The starting design is a 65-residue minibinder that lays two helices against a transmembrane protein from Alphaproteobacteria, possibly a single domain of it.

Starting design: GKSKEEIRAEMHKQLDADFQKYRREEAELVKKGKATKEGEDKLLKEYKERVRDVFKEYSEQMKKQ

Target: MAAASSGQTTAQAVHAFWFEEATPEQWFVRDRAFDRAISERFGAAHQAACEARLDDWQATARGALALILLLDQFSRNIYRDDARAFAQDVLALEAAKQALARSFDQHRPDREKAFFYMPFMHSENLTVQEQSVALFKANQPASDNLRYAIEHHEIIAQFGRFPHRNQVLGRPSTPEEIAFLDAGGFNP

Predicted starting complex, target first:
Amino acid sequence: MAAASSGQTTAQAVHAFWFEEATPEQWFVRDRAFDRAISERFGAAHQAACEARLDDWQATARGALALILLLDQFSRNIYRDDARAFAQDVLALEAAKQALARSFDQHRPDREKAFFYMPFMHSENLTVQEQSVALFKANQPASDNLRYAIEHHEIIAQFGRFPHRNQVLGRPSTPEEIAFLDAGGFNP
Amino acid sequence: GKSKEEIRAEMHKQLDADFQKYRREEAELVKKGKATKEGEDKLLKEYKERVRDVFKEYSEQMKKQ
């Protein structure tokens, strides 16, 4: 048991894991031990988030961010090479929109701000991709995250979807998408 | 020609170089007092078009493999 107090995972525990225990290098690489730690420690909280049972976390900026992390980031760590990695993207985006409507991102450190915006960058909707670029340009113009947001935008502008998700989603790739993937085109 | 590994490495290197160029050009707009909405929008549009061109160029090289 590694819960912060009552044997129940808290928003604080999720936030501390991601921003204090994990390194930035671990956030964006495939790491089996890191993924296992997330699954073992936060699988129950992740399930609760997917079932909309953690809405009270949205009362604070840190809690809202922890909820977004569970839905957007931890889904991808828990479900490698699995369609379920993306199944909560709509809920993550909705949570991010609610947090931004309350300006919860505006007083957070830059590294935290990025994760309020990432659900927008993960959308296969071009209008949402435009919002992603606008958010990163306005709030983190010096960050490599702006580069990544623009690259995501251009993939959606070109294909209408992320080709790297096609195999796990059971979506046949077009010849142009195959060529793009083979050239190493944005493979998270 | 080039191996698949070389094509992948070259595309990622080109994407990074183009971003660094965009950052330098954006900083120059600010330095010269030309960071208007129109100036920033034009620069961003040019960078987006470059990213699209890079994706297309290296995808085409891969199709010839």
């Amino acid at each position: 048991m590694a819960a912060a107090s009552s044997g129940q995972t808290t928003a604080q525990a999720v936030h501390a894991f991601w921003f204090e225990e994990a390194t930035p290098e671990q956030w964006f690489v495939r790491d089996r031990a890191f993924d296992r730690a997330i699954s073992e420690r936060f699988g129950a909280a992740h399930q609760a988030a997917c079932e909309a049972r953690l809405d009270d976390w949205q009362a604070t900026a840190r809690g809202a961010l922890a909820l977004i992390l569970l839905l957007d980031q931890f889904s991808r760590n828990i479900y490698r090479d699995d369609a379920r990695a993306f199944a909560q993207d709509v809920l993550a985006l909705e949570a991010a929109k609610q947090a931004l409507a309350r300006s919860f991102d505006q007083h957070r450190p830059d590294r935290e701000k990025a994760f309020f915006y990432m659900p927008f960058m993960h959308s296969e909707n071009l209008t949402v991709q435009e919002q992603s670029v606008a958010l990163f340009k306005a709030n983190q113009p010096a960050s490599d995250n702006l580069r990544y947001a623009i690259e995501h935008h251009e993939i959606i502008a070109q294909f209408g979807r992320f080709p790297h998700r096609n195999q796990v989603l059971g979506r046949p790739s077009t010849p142009e998408e195959i060529a793009f993937l083979d050239a190493g085109g944005f493979n998270p | 020609g080039k191996s698949k590994e070389e094509i992948r490495a070259e595309m990622h290197k080109q994407l990074d170089a183009d971003f660094q160029k965009y950052r330098r050009e954006e900083a120059e707009l600010v330095k010269k007092g030309k960071a208007t909405k129109e100036g920033e929008d034009k620069l961003l549009k040019e960078y987006k078009e470059r990213v699209r061109d890079v994706f297309k160029e290296y995808s085409e090289q891969m199709k010839k493999q």

On the binder's first helix, Arg8, Met11 and His12 meet target residues Asp182 to Gly184, and Asp16 pairs with target Arg147. The second helix crosses target Ile150, Ile155 and Phe180, forming salt bridges to target Lys137, Glu154 and Glu176. All structures and binding effects described here are computed, not measured.

F19W replaces binder Phe19, which rests against target Ser143 and Arg147 from the first helix. Is this variant predicted to bind worse than the starting design?

Result: No, it is predicted to do better, and it becomes the running best. Trp19 keeps those contacts, reaches target Leu146 and hydrogen-bonds to target Asp144. Its ring NH, a donor that phenylalanine lacks, may explain the gain.

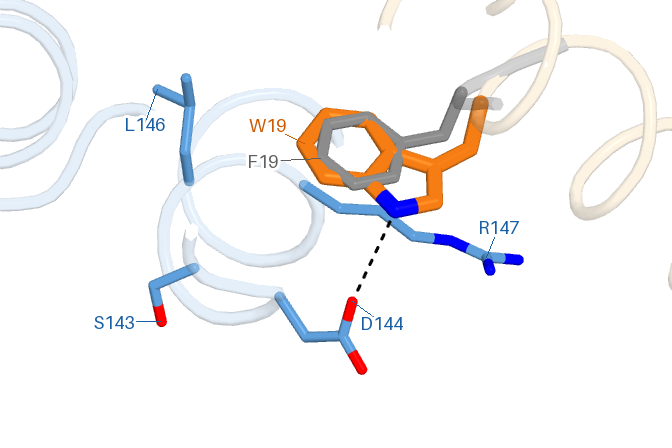
F19W, with the old side chain gray, the new one orange, and target Ser143, Asp144, Leu146 and Arg147 blue. In every panel, a dashed line is a polar contact in that particular model; the text goes by what most predictions agree on, which may be fewer bonds.

Binder Met62, late in the second helix, lies against target Asp182 and Ala183. In modelled binding, is M62L an improvement or a regression?

Result: A large regression, so Met62 stays. Leucine touches the same residues, which leaves the drop unexplained by contacts.

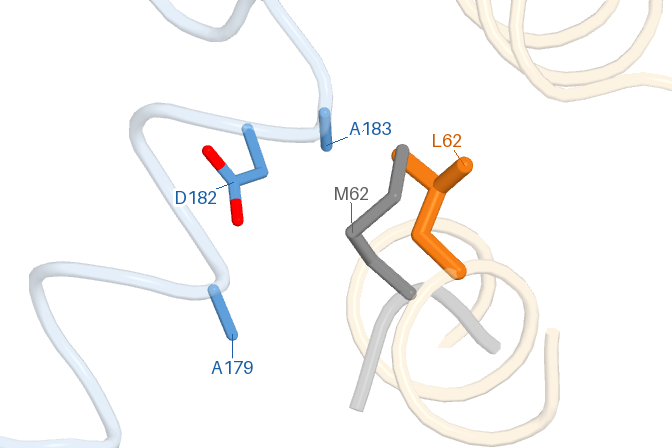
M62L beside target Ala179, Asp182 and Ala183.

Binder His12, on the first helix, hydrogen-bonds to the backbone of target Gly184 and touches target Pro188. Would H12Y be expected to hurt how the binder sticks?

Result: Yes, it is predicted to hurt badly, and His12 stays. The variant cannot be placed reliably on the target. Tyrosine may be too bulky beside this loop.

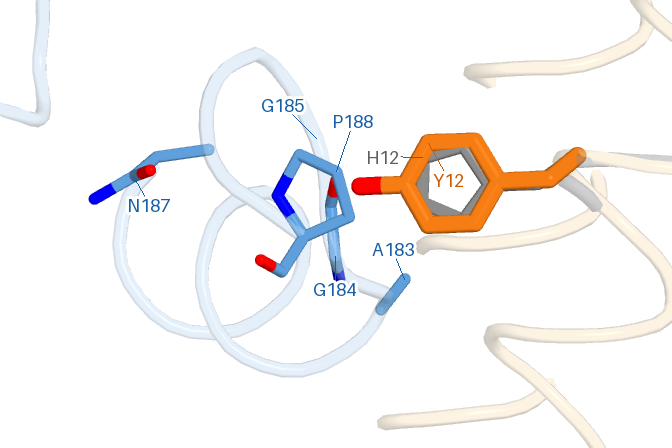
H12Y laid onto the earlier design's pose, near target Gly184, Gly185 and Pro188.

Binder Val51, midway along the second helix, sits against target Glu151 and Glu154. Is the V51R variant modelled as a weaker or stronger partner?

Result: Far weaker, by prediction, and it is dropped. No trustworthy bound arrangement emerges. Although the nearby glutamates offer opposite charge, there may be too little room for arginine.

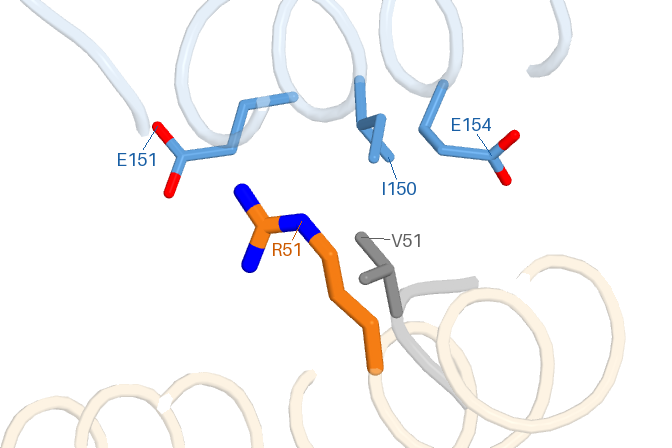
V51R with target Ile150, Glu151 and Glu154.

Binder Arg23, on the first helix, only grazes target Ala142. Would the R23Q variant be expected to bind less well than the running best?

Result: Yes, much weaker binding is predicted, so Arg23 remains. Glutamine grazes the same alanine, but binder Trp19 loses its hydrogen bond to target Asp144, suggesting an indirect effect.

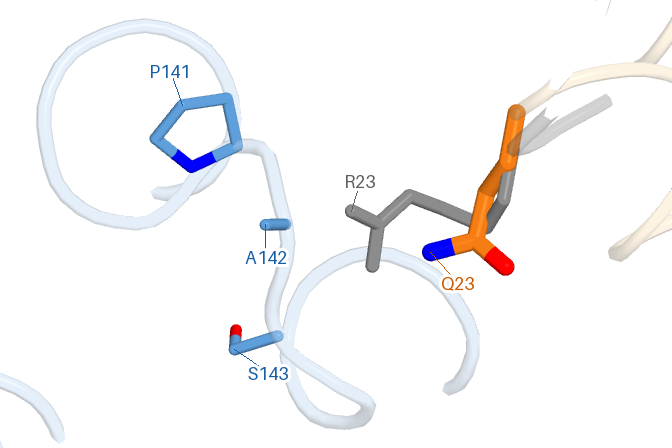
R23Q near target Pro141, Ala142 and Ser143.

K4D+M62V alters both ends of the binder, where Lys4 brushes target Asp182 and Met62 contacts target Asp182 and Ala183. Is this variant computed to bind worse than the running best?

Result: No, it is about equivalent, and neither replacement is kept. Val62 retains methionine's contacts, while Asp4 brings a like charge near target Asp182. Binder Ile7 and Arg8 gain contacts with target Ala183 and Asp182, respectively. Gains and losses may cancel, but the replacements cannot be judged separately.

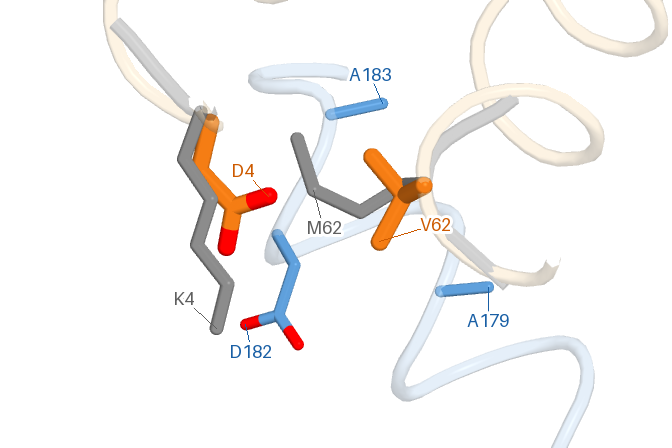
K4D+M62V with target Ala179, Asp182 and Ala183.

Binder Phe55, on the second helix, covers target Glu151, Glu154, Ile155 and Phe180. Is F55V an improvement or a regression in predicted binding?

Result: A large regression, and Phe55 stays. Valine touches only target Phe180 and Phe186. New contacts appear elsewhere, but binder Met11 and His12 lose their hold on target Gly184. The ring probably fills space that valine cannot.

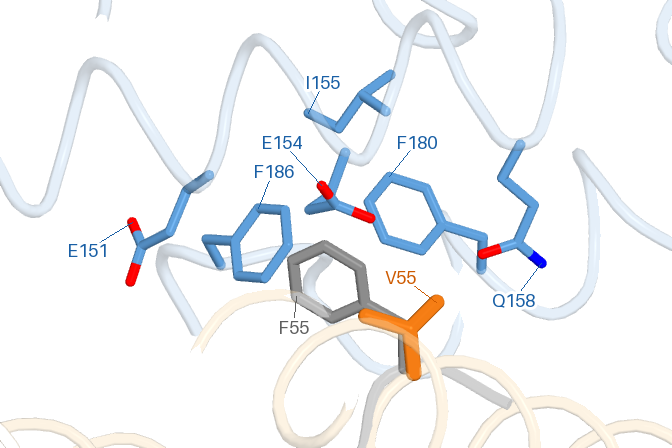
F55V among target Glu151, Glu154, Ile155, Phe180 and Phe186.

Binder Trp19 lies against target Ser143, Leu146 and Arg147 and hydrogen-bonds to Asp144. Would W19Q hurt modelled binding?

Result: No real effect is predicted, and Trp19 stays. However, the binder sits differently, with Gln19 bonding to the backbone of target Ala87 and touching target Val90. The tie therefore says little about glutamine at the original site.

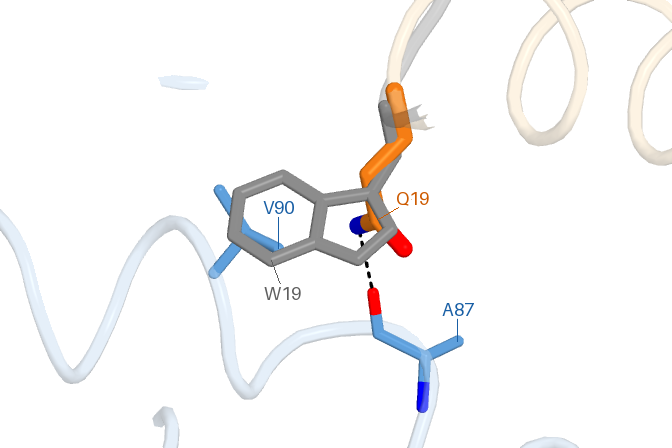
W19Q with the old binder laid onto the new pose, near target Ala87 and Val90.

Binder Leu15, on the first helix, hardly reaches target Arg147 and Glu151. Is the L15K variant predicted to be a weaker or stronger partner?

Result: Stronger, as modelled, and it becomes the running best. Lys15 forms a salt bridge with target Glu151 and a hydrogen bond to the backbone of target Gly185. Binder Met11 shifts from target Gly184 to Gly185, and binder His12 loses its backbone bond. Lysine's new polar contacts apparently outweigh that loss.

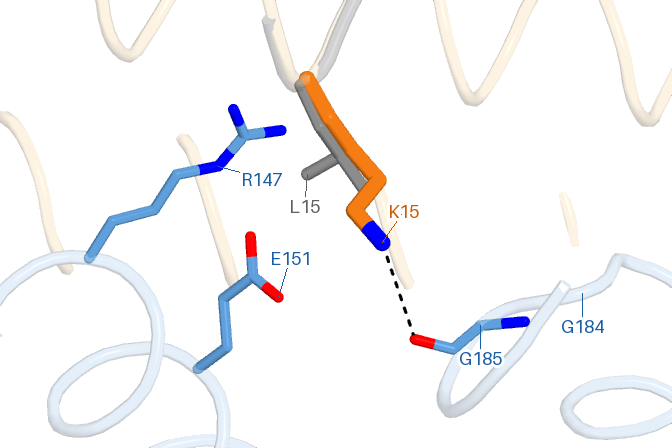
L15K with target Arg147, Glu151, Gly184 and Gly185.

On the binder's second helix, Lys48 leans on target Glu154 and Ser59 on target Ala179. Would the K48M+S59T variant be expected to bind less well than the running best?

Result: No, better binding is predicted, and both replacements carry forward. Met48 settles against target Ile150 and His153, and Thr59 against target Glu176, Ala179 and Phe180. Added nonpolar contact is a plausible cause, though neither replacement can be credited alone.

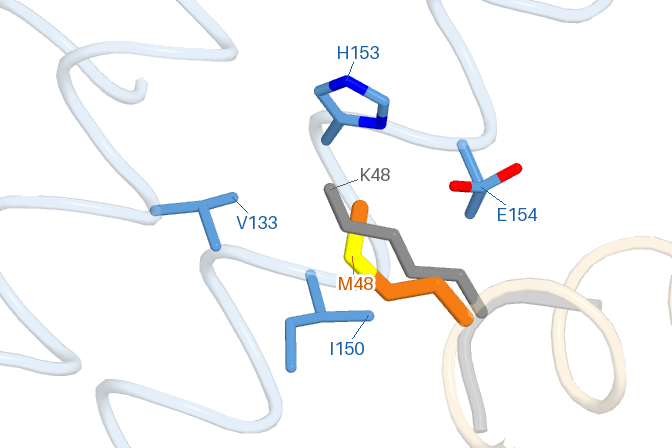
K48M with target Val133, Ile150, His153 and Glu154.

V51T puts a hydroxyl where binder Val51 meets target Glu151 and Glu154. Is this variant predicted to bind worse than the running best?

Result: No, it is about equivalent, so Val51 stays. Threonine keeps both contacts, and binder Leu44 picks up target Val133. Considered alongside arginine, this suggests that size matters more here than polarity.

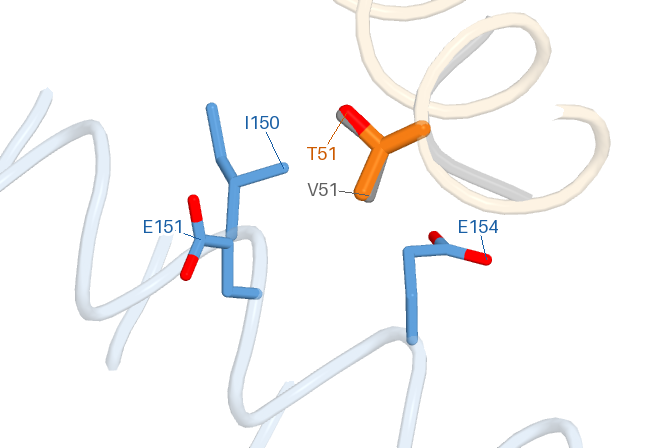
V51T beside target Ile150, Glu151 and Glu154.

Binder Thr59 nestles against target Glu176, Ala179 and Phe180. In computed binding, is T59N an improvement or a regression?

Result: A large regression, and Thr59 remains. Asparagine loses target Glu176, while binder Trp19, Phe55 and Met62 lose their links to target Asp144, Glu154 and Ala179, respectively. The amide may fit poorly where the smaller serine and threonine are accommodated.

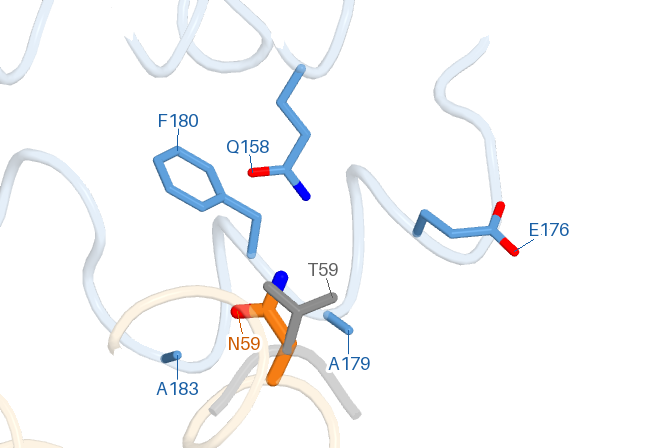
T59N near target Glu176, Ala179 and Phe180.

Binder Trp19 now touches target Leu146 and Arg147 and still bonds to Asp144. Would W19N be expected to hurt how the binder sticks?

Result: No, little change is predicted, and Trp19 is retained. Asn19 touches only target Arg147, but binder Arg23 gains hydrogen bonds to the backbone of target Pro141 and Ser143, and binder Met48 reaches target Val133. These may compensate for the missing ring.

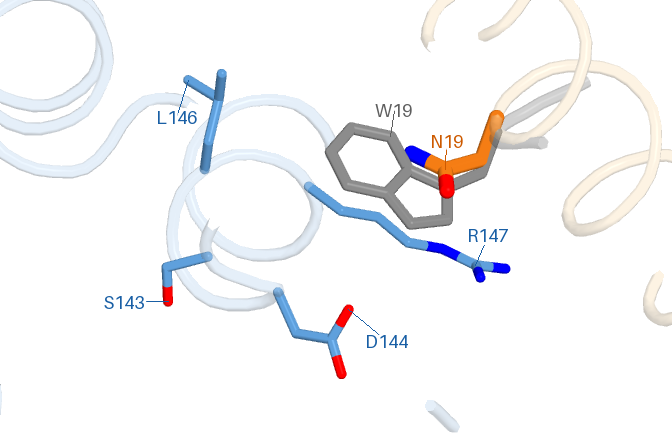
W19N with target Ser143, Asp144, Leu146 and Arg147.

Binder Arg52, on the second helix, lies along target Glu154 and forms a salt bridge with it. Is the R52K variant modelled as a weaker or stronger partner?

Result: Neither, by prediction, so Arg52 stays. Lysine makes only glancing contact with that glutamate, suggesting the bridge contributes little.

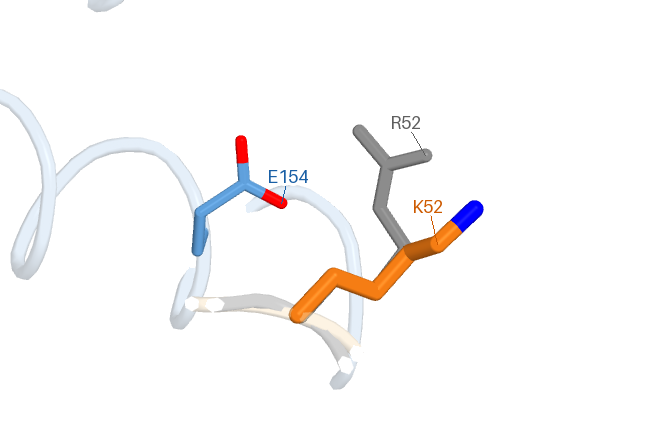
R52K beside target Glu154.

Binder Tyr58, on the second helix, just brushes target Ala183. Would the Y58H variant be expected to bind less well than the running best?

Result: No, comparable binding is predicted, and Tyr58 stays. Histidine's contact is equally faint, as suits a probably peripheral position, and binder Met11 regains target Gly184.

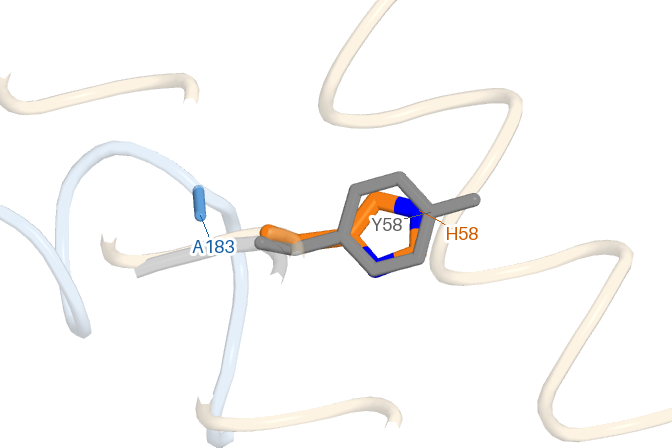
Y58H near target Ala183.

The best design overall carries L15K+F19W+K48M+S59T. It has a confidently modelled interface and is predicted to bind far better than the starting design.

Final design: GKSKEEIRAEMHKQKDADWQKYRREEAELVKKGKATKEGEDKLLKEYMERVRDVFKEYTEQMKKQ

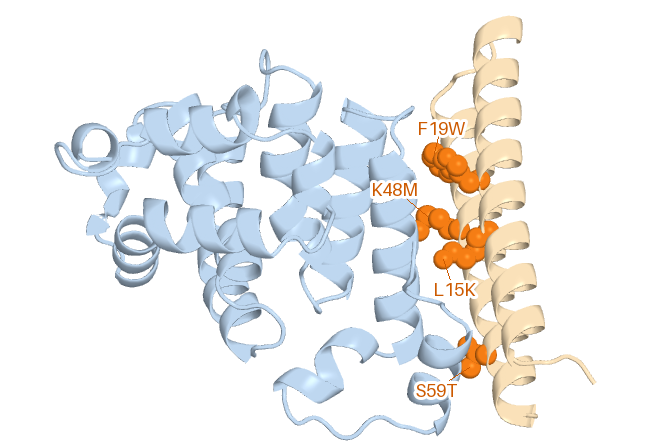
The whole final complex, with the target pale blue, the binder pale orange and the changed side chains as orange spheres.

Against this target, the predictions favor a closely fitting second helix. That means a large ring at binder position 55 over target Ile155 and Phe180, compact valine or threonine at 51, and Met48 together with Thr59, facing target Ile150 and Ala179, respectively. On the first helix, they favor Lys15 opposite target Glu151 and the retention of His12 and Arg23. At binder position 19, tryptophan is preferred to phenylalanine, though asparagine does about as well as tryptophan. Binder positions 52 and 58 tolerate lysine and histidine, respectively.

The predictions argue against tyrosine at binder position 12, glutamine at 23, arginine at 51, valine at 55, asparagine at 59 and leucine in place of Met62. Opposite charge alone does not appear to be enough, since a side chain must also suit the space the target offers.